The target is the UPF0200 protein GPW16_03795 from Archaea, shown here as a sequence that may be one domain of it. The binder is a 74-residue minibinder. Structures and outcomes alike are computed, not measured, so the effects described here may not reflect real binding.

Target sequence: MIVLLVGMPGSGKEEFKKVAMELGWEVVSMGDVVRNYTTSLGLELNEKNVGSVASSERETKGMDIWARRTLEKIKNKKTVVDGIRNREEVEFFKKNLGEKLVLVAILSSEKTRFQRIINRGRLDDVKNIEEFEERDRRELSWGLGNVISKSDYFIVNEGTLEEFKEKVRSFLNSLKDC

Starting binder sequence: MSEFEERLERAFEYFKRMVVLILAGDKEGLKEVEKEFERYIAESIKKLNDEEKDEFKERVRYYKSMLEELKKGR

Predicted structure:
């Protein structure tokens, strides 16, 4: 089973991935695929270069180019794929993996995610909840909202870390090995 | 597709619509969809047999539990 993992910033994707690895799942990041490709072009790894390469490749080779390249990196039947950004990427995986694919969204309220982000570190560009809410609305309306609405499963992360970890274990153990 | 399967599928679509509205902070839109969902639940209960009703209600309860958890941030 291949699991496409989505969620807004601060929703708990890192914790999901950690539990998955503990249960013997491989984790593949589309972001790492983009970074590795950027390095292969001889470019310095920084946010500007990685973003430019990501965008340029989507424009010239298709909106699903990174999904295509990521599929090649999947070596294990039990794989979590992180970094999905748009509906074309989801459609590519569905078309190529069919019944072997599930899309799971990790859900947390805006307030909870804001609190986690503040507590983890300093967010100089997000100083109040109104600014955070505006960014959330933009991300939902662009691509991430569409991906969330296409999810097969949902895991709500509003309680304790232990409660969330148990939900993730239960979810992953419920999937057929196919 | 059986009527039961169609009704479960549509209940899931209602759930997904409400999730998006909660994440977007659209309280008025959410209230409208919640009203539609309650009417849909009532209609479905009238059309399903006893075994199907029990499973449908349990699925709806599960969806409502997730929505409540998400709305309260608890």
């Amino acid at each position: 089973m291949i699991v496409l993992l989505v969620g807004m910033p601060g929703s708990g994707k890192e914790e999901f991935k950690k539990v998955a690895m503990e249960l013997g799942w491989e984790v593949v990041s589309m972001g790492d695929v983009v970074r590795n490709y950027t390095t292969s072009l001889g470019l310095e790894l920084n946010e500007k270069n990685v973003g430019s390469v990501a965008s340029s490749e989507r424009e010239t080779k298709g909106m699903d180019i990174w999904a295509r390249r990521t599929l090649e990196k999947i070596k294990n039947k039990k794989t979590v794929v992180d970094g999905i950004r748009n509906r074309e990427e989801v459609e590519f995986f569905k078309k190529n993996l069919g019944e072997k694919l599930v899309l799971v969204a990790i859900l947390s309220s805006e307030k909870t995610r804001f609190q986690r982000i503040i507590n983890r570190g300093r967010l100089d560009d997000v100083k109040n909840i109104e600014e955070f809410e505006e960014r959330d609305r933009r991300e939902l309306s662009w691509g991430l909202g569409n991906v969330i609405s296409k999810s097969d499963y949902f895991i709500v992360n509003e309680g304790t870390l232990e409660e969330f970890k148990e939900k993730v274990r239960s979810f992953l153990n419920s999937l057929k090995d196919c | 597709m059986s009527e039961f399967e169609e009704r479960l599928e549509r209940a899931f679509e209602y759930f997904k619509r409400m999730v998006v509205l909660i994440l977007a902070g659209d309280k008025e839109g959410l209230k409208e969809v919640e009203k539609e969902f309650e009417r849909y639940i009532a209609e479905s209960i009238k059309k399903l047999n006893d075994e199907e009703k029990d499973e449908f209600k349990e699925r709806v309860r599960y969806y409502k539990s997730m929505l409540e958890e998400l709305k309260k941030g608890r």

In the starting model, the binder's first and third helices lay against the target. On helix 1, F12 and F15 rested on the target strand residue F154, with F12 also touching D152. K16 lay along F154 too, V19 met L107, and L23 sat between L140 and I148. The backbone of A24 made a hydrogen bond to the target's R137. On helix 3, M66 and E69 covered V156, E69 also reached E158 and formed a salt bridge with K167, and L70 rested on L107 and S108. This design was the first reference. Each trial changed the current reference, and a swap was carried forward only if it was predicted to do better.

Trial 1: F12Y

With F12Y, binding was predicted to weaken, and the reference stayed as it was. F12, on binder helix 1, had packed its ring against the target's D152 and F154. The model did not place Y12 reliably enough to say what it touched. Tyrosine keeps the aromatic ring but adds a polar hydroxyl, which may have suited this largely hydrophobic contact less well.

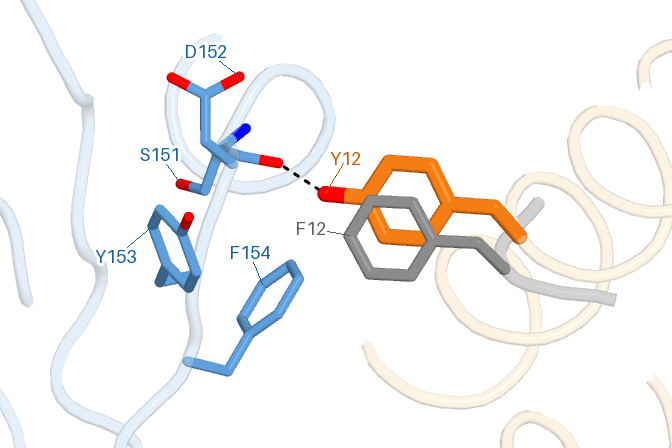
F12Y on the binder, with the old side chain in gray, the new one in orange, and target residues S151, D152, Y153 and F154 in blue. These views use one predicted model apiece and draw its polar contacts as dashes; the text counts only contacts that most of the models share.

Trial 2: E58K

Taken on its own, E58K appeared to be neutral for predicted binding, and the reference was kept. Position 58 is on binder helix 3, and neither the original glutamate nor the new lysine had a lasting contact with the target. The swap reversed a charge, but away from any partner that charge probably had little to act on.

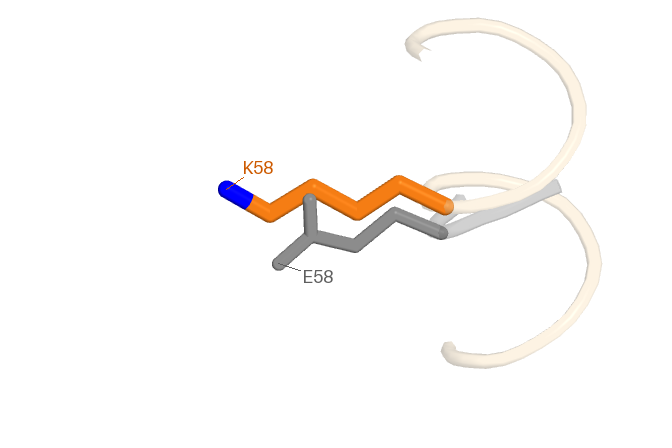
E58K on binder helix 3, with no target residue close enough to be drawn.

Trial 3: A24W

With A24W, the binder was predicted to bind the target about as tightly as before, so the swap was not carried forward. A24, near the end of helix 1, had used its backbone to hydrogen-bond the target's R137. That bond was gone in the new model, while the W24 side chain lay against L140 and the binder's K16 picked up a contact with S149. The new hydrophobic contact may roughly have paid for the lost hydrogen bond.

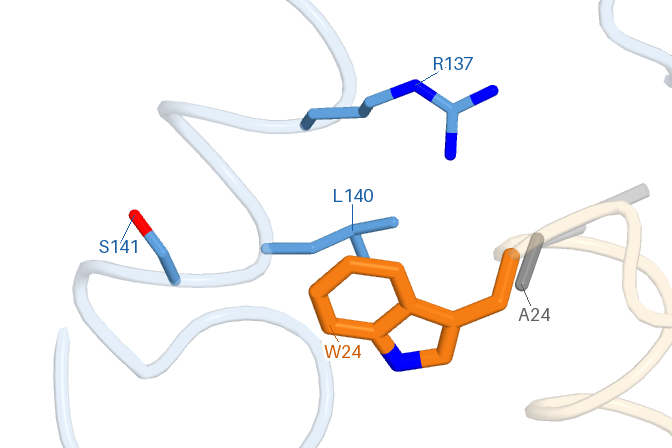
A24W on the binder, with target residues R137, L140 and S141.

Trial 4: R74K

With R74K in place, the binder was predicted to match the reference, which remained unchanged. R74 is the binder's last residue, in a loose tail, and had only grazed the target's E158, G159 and E163. K74 had no lasting contact at all. Both side chains are positively charged, and the original touch was probably too slight for its loss to matter.

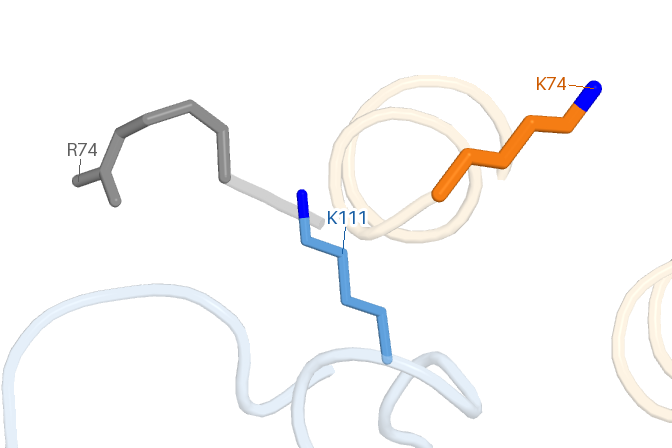
R74K at the end of the binder, with the old binder laid onto the new pose and target residue K111 shown.

Trial 5: L70N

Here L70N lowered predicted binding by a large margin, and the reference was retained. L70, on helix 3, had set a hydrophobic side chain against the target's L107 and S108. With asparagine there, the model gave no dependable placement for the residue. A shorter, polar side chain is a poor substitute for leucine beside L107, which likely contributed to the drop.

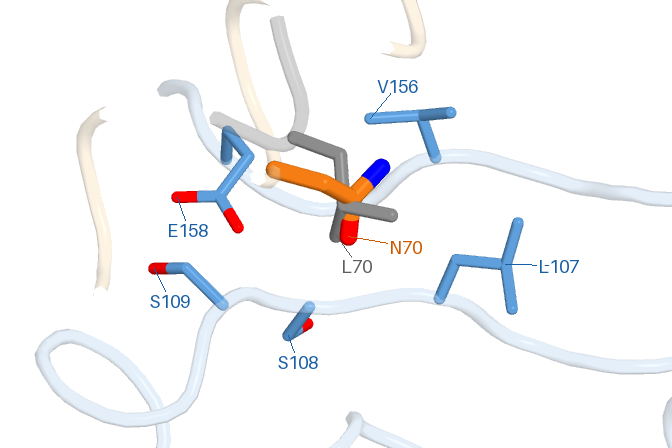
L70N on binder helix 3, with target residues L107, S108, S109, V156 and E158.

Trial 6: K16R

With K16R, binding was predicted to improve, and the swap was carried forward into a new reference. K16, on helix 1, had lain against the target's F154. R16 kept that contact, added one with S149, and its side chain hydrogen-bonded to the backbone of S151. Both residues are positively charged, so the gain probably owes more to arginine's greater capacity for hydrogen bonding than to charge.

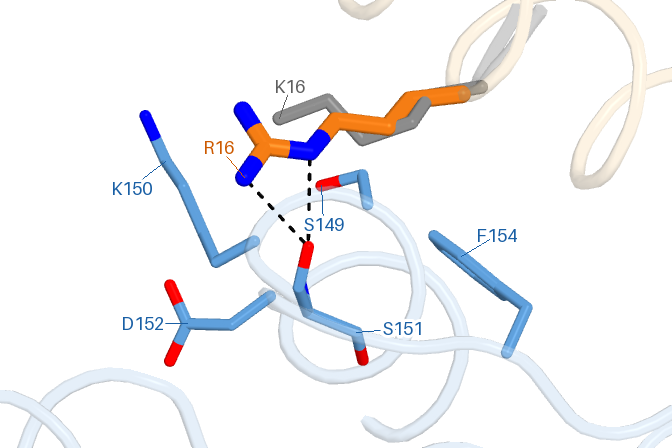
K16R on binder helix 1, with target residues S149, K150, S151, D152 and F154.

Trial 7: L23Y

Taken on its own, L23Y appeared to disfavor predicted binding strongly, and the reference carrying R16 stayed in place. L23, on helix 1, had packed against the target's L140 and I148. Y23 held on to I148, touched M8 and L107, and made a side-chain hydrogen bond to the backbone of S108, but it lost L140. A bulkier, more polar side chain may suit this hydrophobic site poorly, even when it finds new partners.

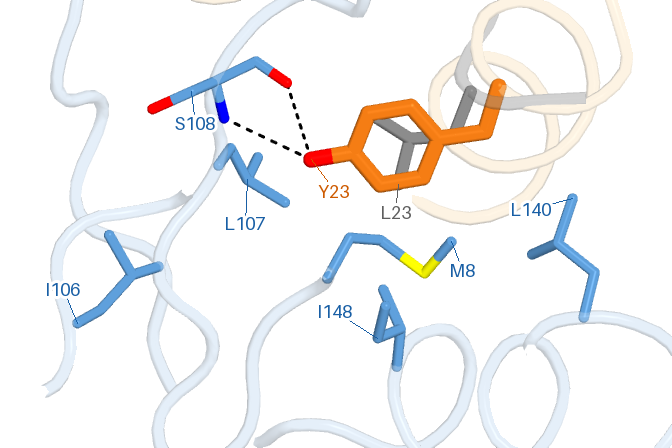
L23Y on binder helix 1, with target residues M8, I106, L107, S108, L140 and I148.

Trial 8: G25K and Y62E

With G25K and Y62E together, the binder was predicted to bind the target more tightly, and both swaps entered the reference. G25, in the loop after helix 1, had no lasting target contact. K25 lay against the target's E110 and formed salt bridges with E110 and E133, a natural match of opposite charges. Position 62, on helix 3, had no lasting contact before or after. Elsewhere, the binder's E69 lost its contact with E158 and its salt bridge with K167. The contacts point toward K25, but the two swaps were not separated, so the gain cannot be assigned to either.

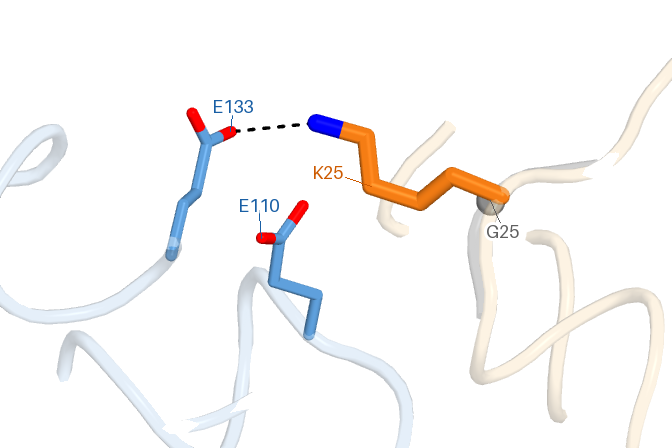
G25K in the binder loop, with target residues E110 and E133.

Trial 9: L23F and R74N

With L23F and R74N in place, the binder was predicted to underperform the reference by a wide margin, and neither swap was kept. In the reference, L23 now touched the target's M8, L140 and I148. F23 gave up all three and lay against L107 and S108 instead. N74, in the tail where R74 had made no lasting contact, touched S109 and hydrogen-bonded through its side chain to the backbone of E110. The binder's E69 regained E158, while K25 lost its packing against E110. Losing the hydrophobic contacts of L23 may have hurt, but the pair was tested together and the blame cannot be divided.

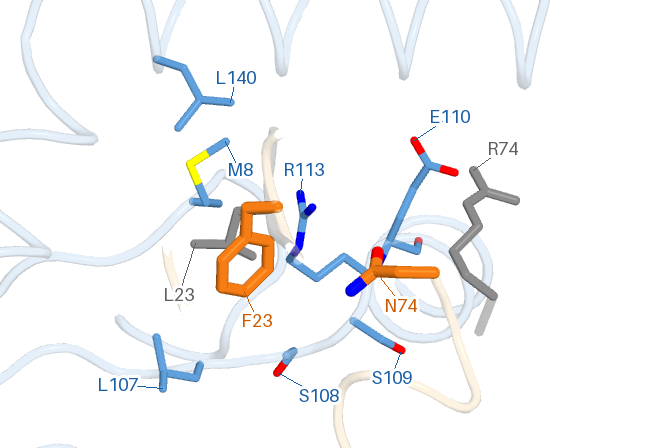
L23F and R74N on the binder, with target residues M8, L107, S108, S109, E110, R113 and L140.

Trial 10: L70H

Here L70H lowered predicted binding by a large margin, and the reference was unchanged. L70 had covered the target's L107 and S108, whereas H70 touched only L107. The binder's E69 gained a contact with E158, and K25 lost its packing on E110. Histidine is more polar than leucine, so it was probably a weaker partner for the hydrophobic L107.

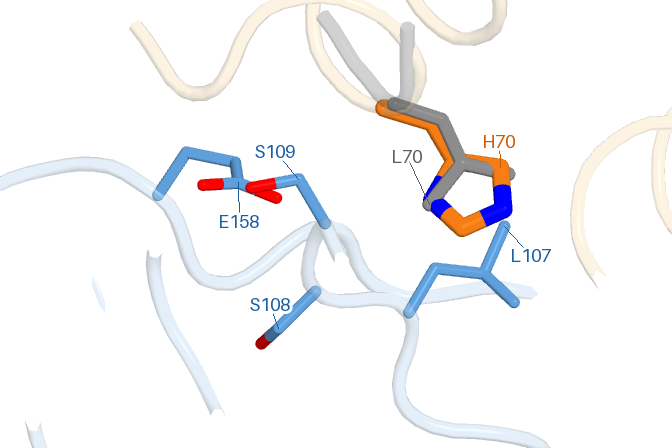
L70H on binder helix 3, with target residues L107, S108, S109 and E158.

Trial 11: F12W

With F12W, binding was predicted to weaken greatly, and the reference kept F12. W12 held the contacts with the target's D152 and F154 and added Y153. Other parts of the binder gained as well: V19 reached F154, and E69 touched E158 and restored its salt bridge with K167. However, R16 lost its hydrogen bond to the backbone of S151. The larger tryptophan may have disturbed that neighboring contact, though this alone may not explain so large a drop.

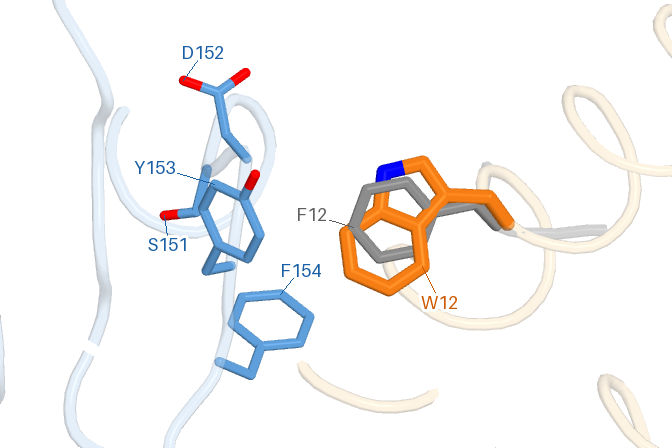
F12W on binder helix 1, with target residues S151, D152, Y153 and F154.

Trial 12: R16N

Taken on its own, R16N appeared to disfavor predicted binding strongly, and R16 stayed in the reference. R16 had rested on the target's S149 and F154 while hydrogen-bonding to the backbone of S151. The position of N16 was too uncertain for its contacts to be read. Asparagine is polar but much shorter and uncharged, so it probably could not replace arginine's combination of packing and hydrogen bonding.

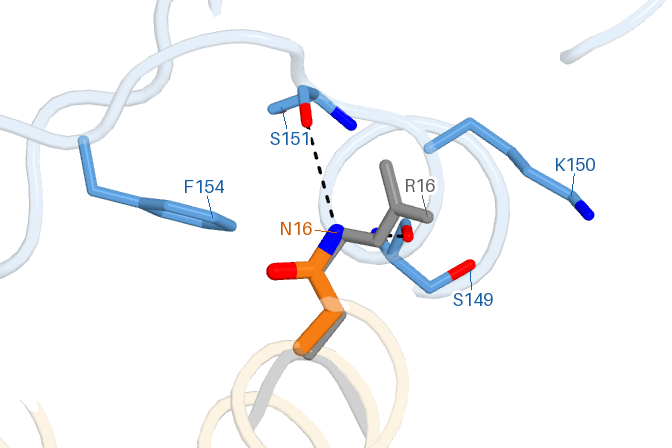
R16N on binder helix 1, with target residues S149, K150, S151 and F154.

Trial 13: E69Q

With E69Q, the binder was predicted to bind the target more tightly, and the swap was carried into the reference. E69, on helix 3, had been packing against the target's V156, having already lost its salt bridge with K167. Q69 kept the same contact with V156. The listed contacts therefore do not explain the gain, but removing a negative charge near the target's acidic E158 may have helped.

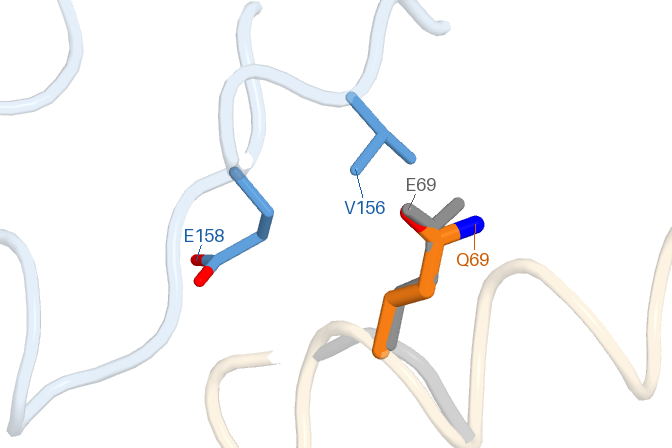
E69Q on binder helix 3, with target residues V156 and E158.

Trial 14: L23Y

With L23Y in place, now tried on the updated reference, the binder was predicted to underperform it, and L23 was kept. This time Y23 retained the target's M8, L140 and I148, added L107, and made a side-chain hydrogen bond to the backbone of S108. The backbone of the binder's R74 also gained a hydrogen bond to E158. More contacts did not bring a better result; the added bulk and polarity of tyrosine may still have fitted this hydrophobic site poorly.

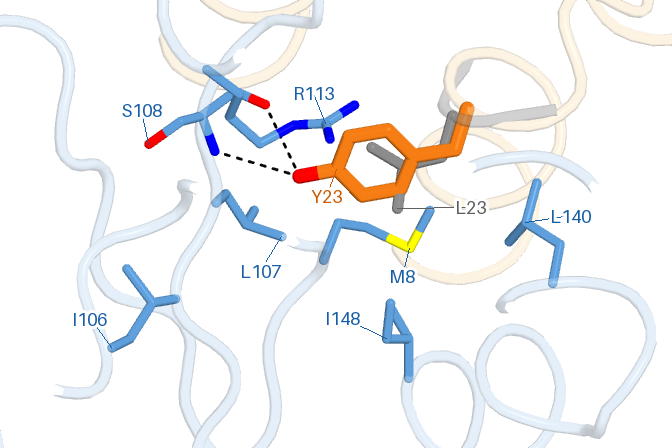
L23Y on the updated binder, with target residues M8, I106, L107, S108, R113, L140 and I148.

Trial 15: A24M

Here A24M kept predicted binding steady, and the reference was left as it was. A24 had made only a marginal contact with the target's L140, and M24 did no more. Methionine is larger and more hydrophobic, but that extra surface seemingly found little to cover.

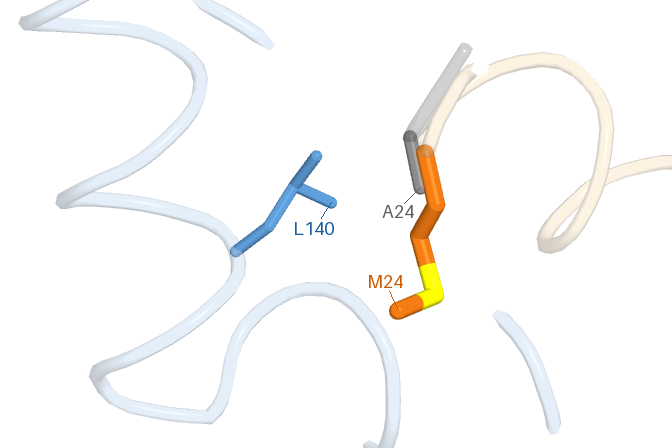
A24M near the end of binder helix 1, with target residue L140.

The final design

The best design overall was the reference left by E69Q. It carries K16R, G25K, Y62E and E69Q, and is predicted to bind far better than the starting design.

Final binder sequence: MSEFEERLERAFEYFRRMVVLILAKDKEGLKEVEKEFERYIAESIKKLNDEEKDEFKERVREYKSMLEQLKKGR

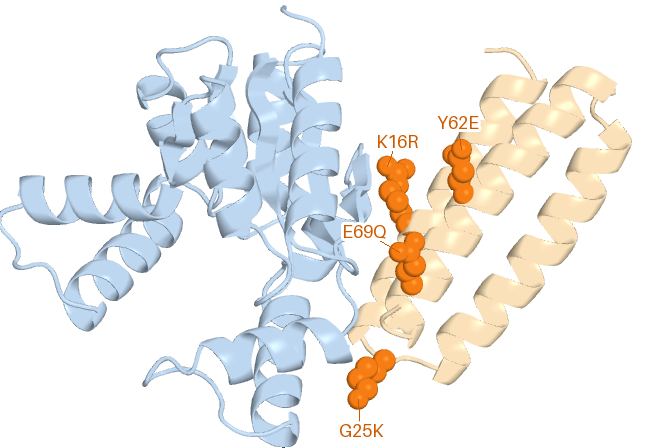
The whole final complex, with the target in pale blue, the binder in pale orange, and the side chains that differ from the start shown as orange spheres.

What this target wants from a binder

The predictions favor a hydrophobic core with well-chosen polar contacts around it. On binder helix 1, position 12 favors phenylalanine against the target's D152 and F154; tyrosine and tryptophan both fared worse. Position 23 favors leucine among M8, L140 and I148. Tyrosine did worse there twice, and phenylalanine failed only alongside R74N, so the case against it is less certain. On helix 3, position 70 favors leucine over L107 and S108, and polar asparagine and histidine are best avoided.

Position 16 favors a long arginine that can pack on F154 and hydrogen-bond to the backbone near S149 and S151; lysine was predicted to be weaker and asparagine much weaker. Lysine at 25 suits the acidic pair E110 and E133, although its benefit was never separated from that of Y62E. At 69, neutral glutamine is preferred to glutamate beside V156. Positions 24 and 58 tolerated the swaps tried, as did 74 when changed to lysine. The broader caution is that extra contacts alone did not predict a better binder.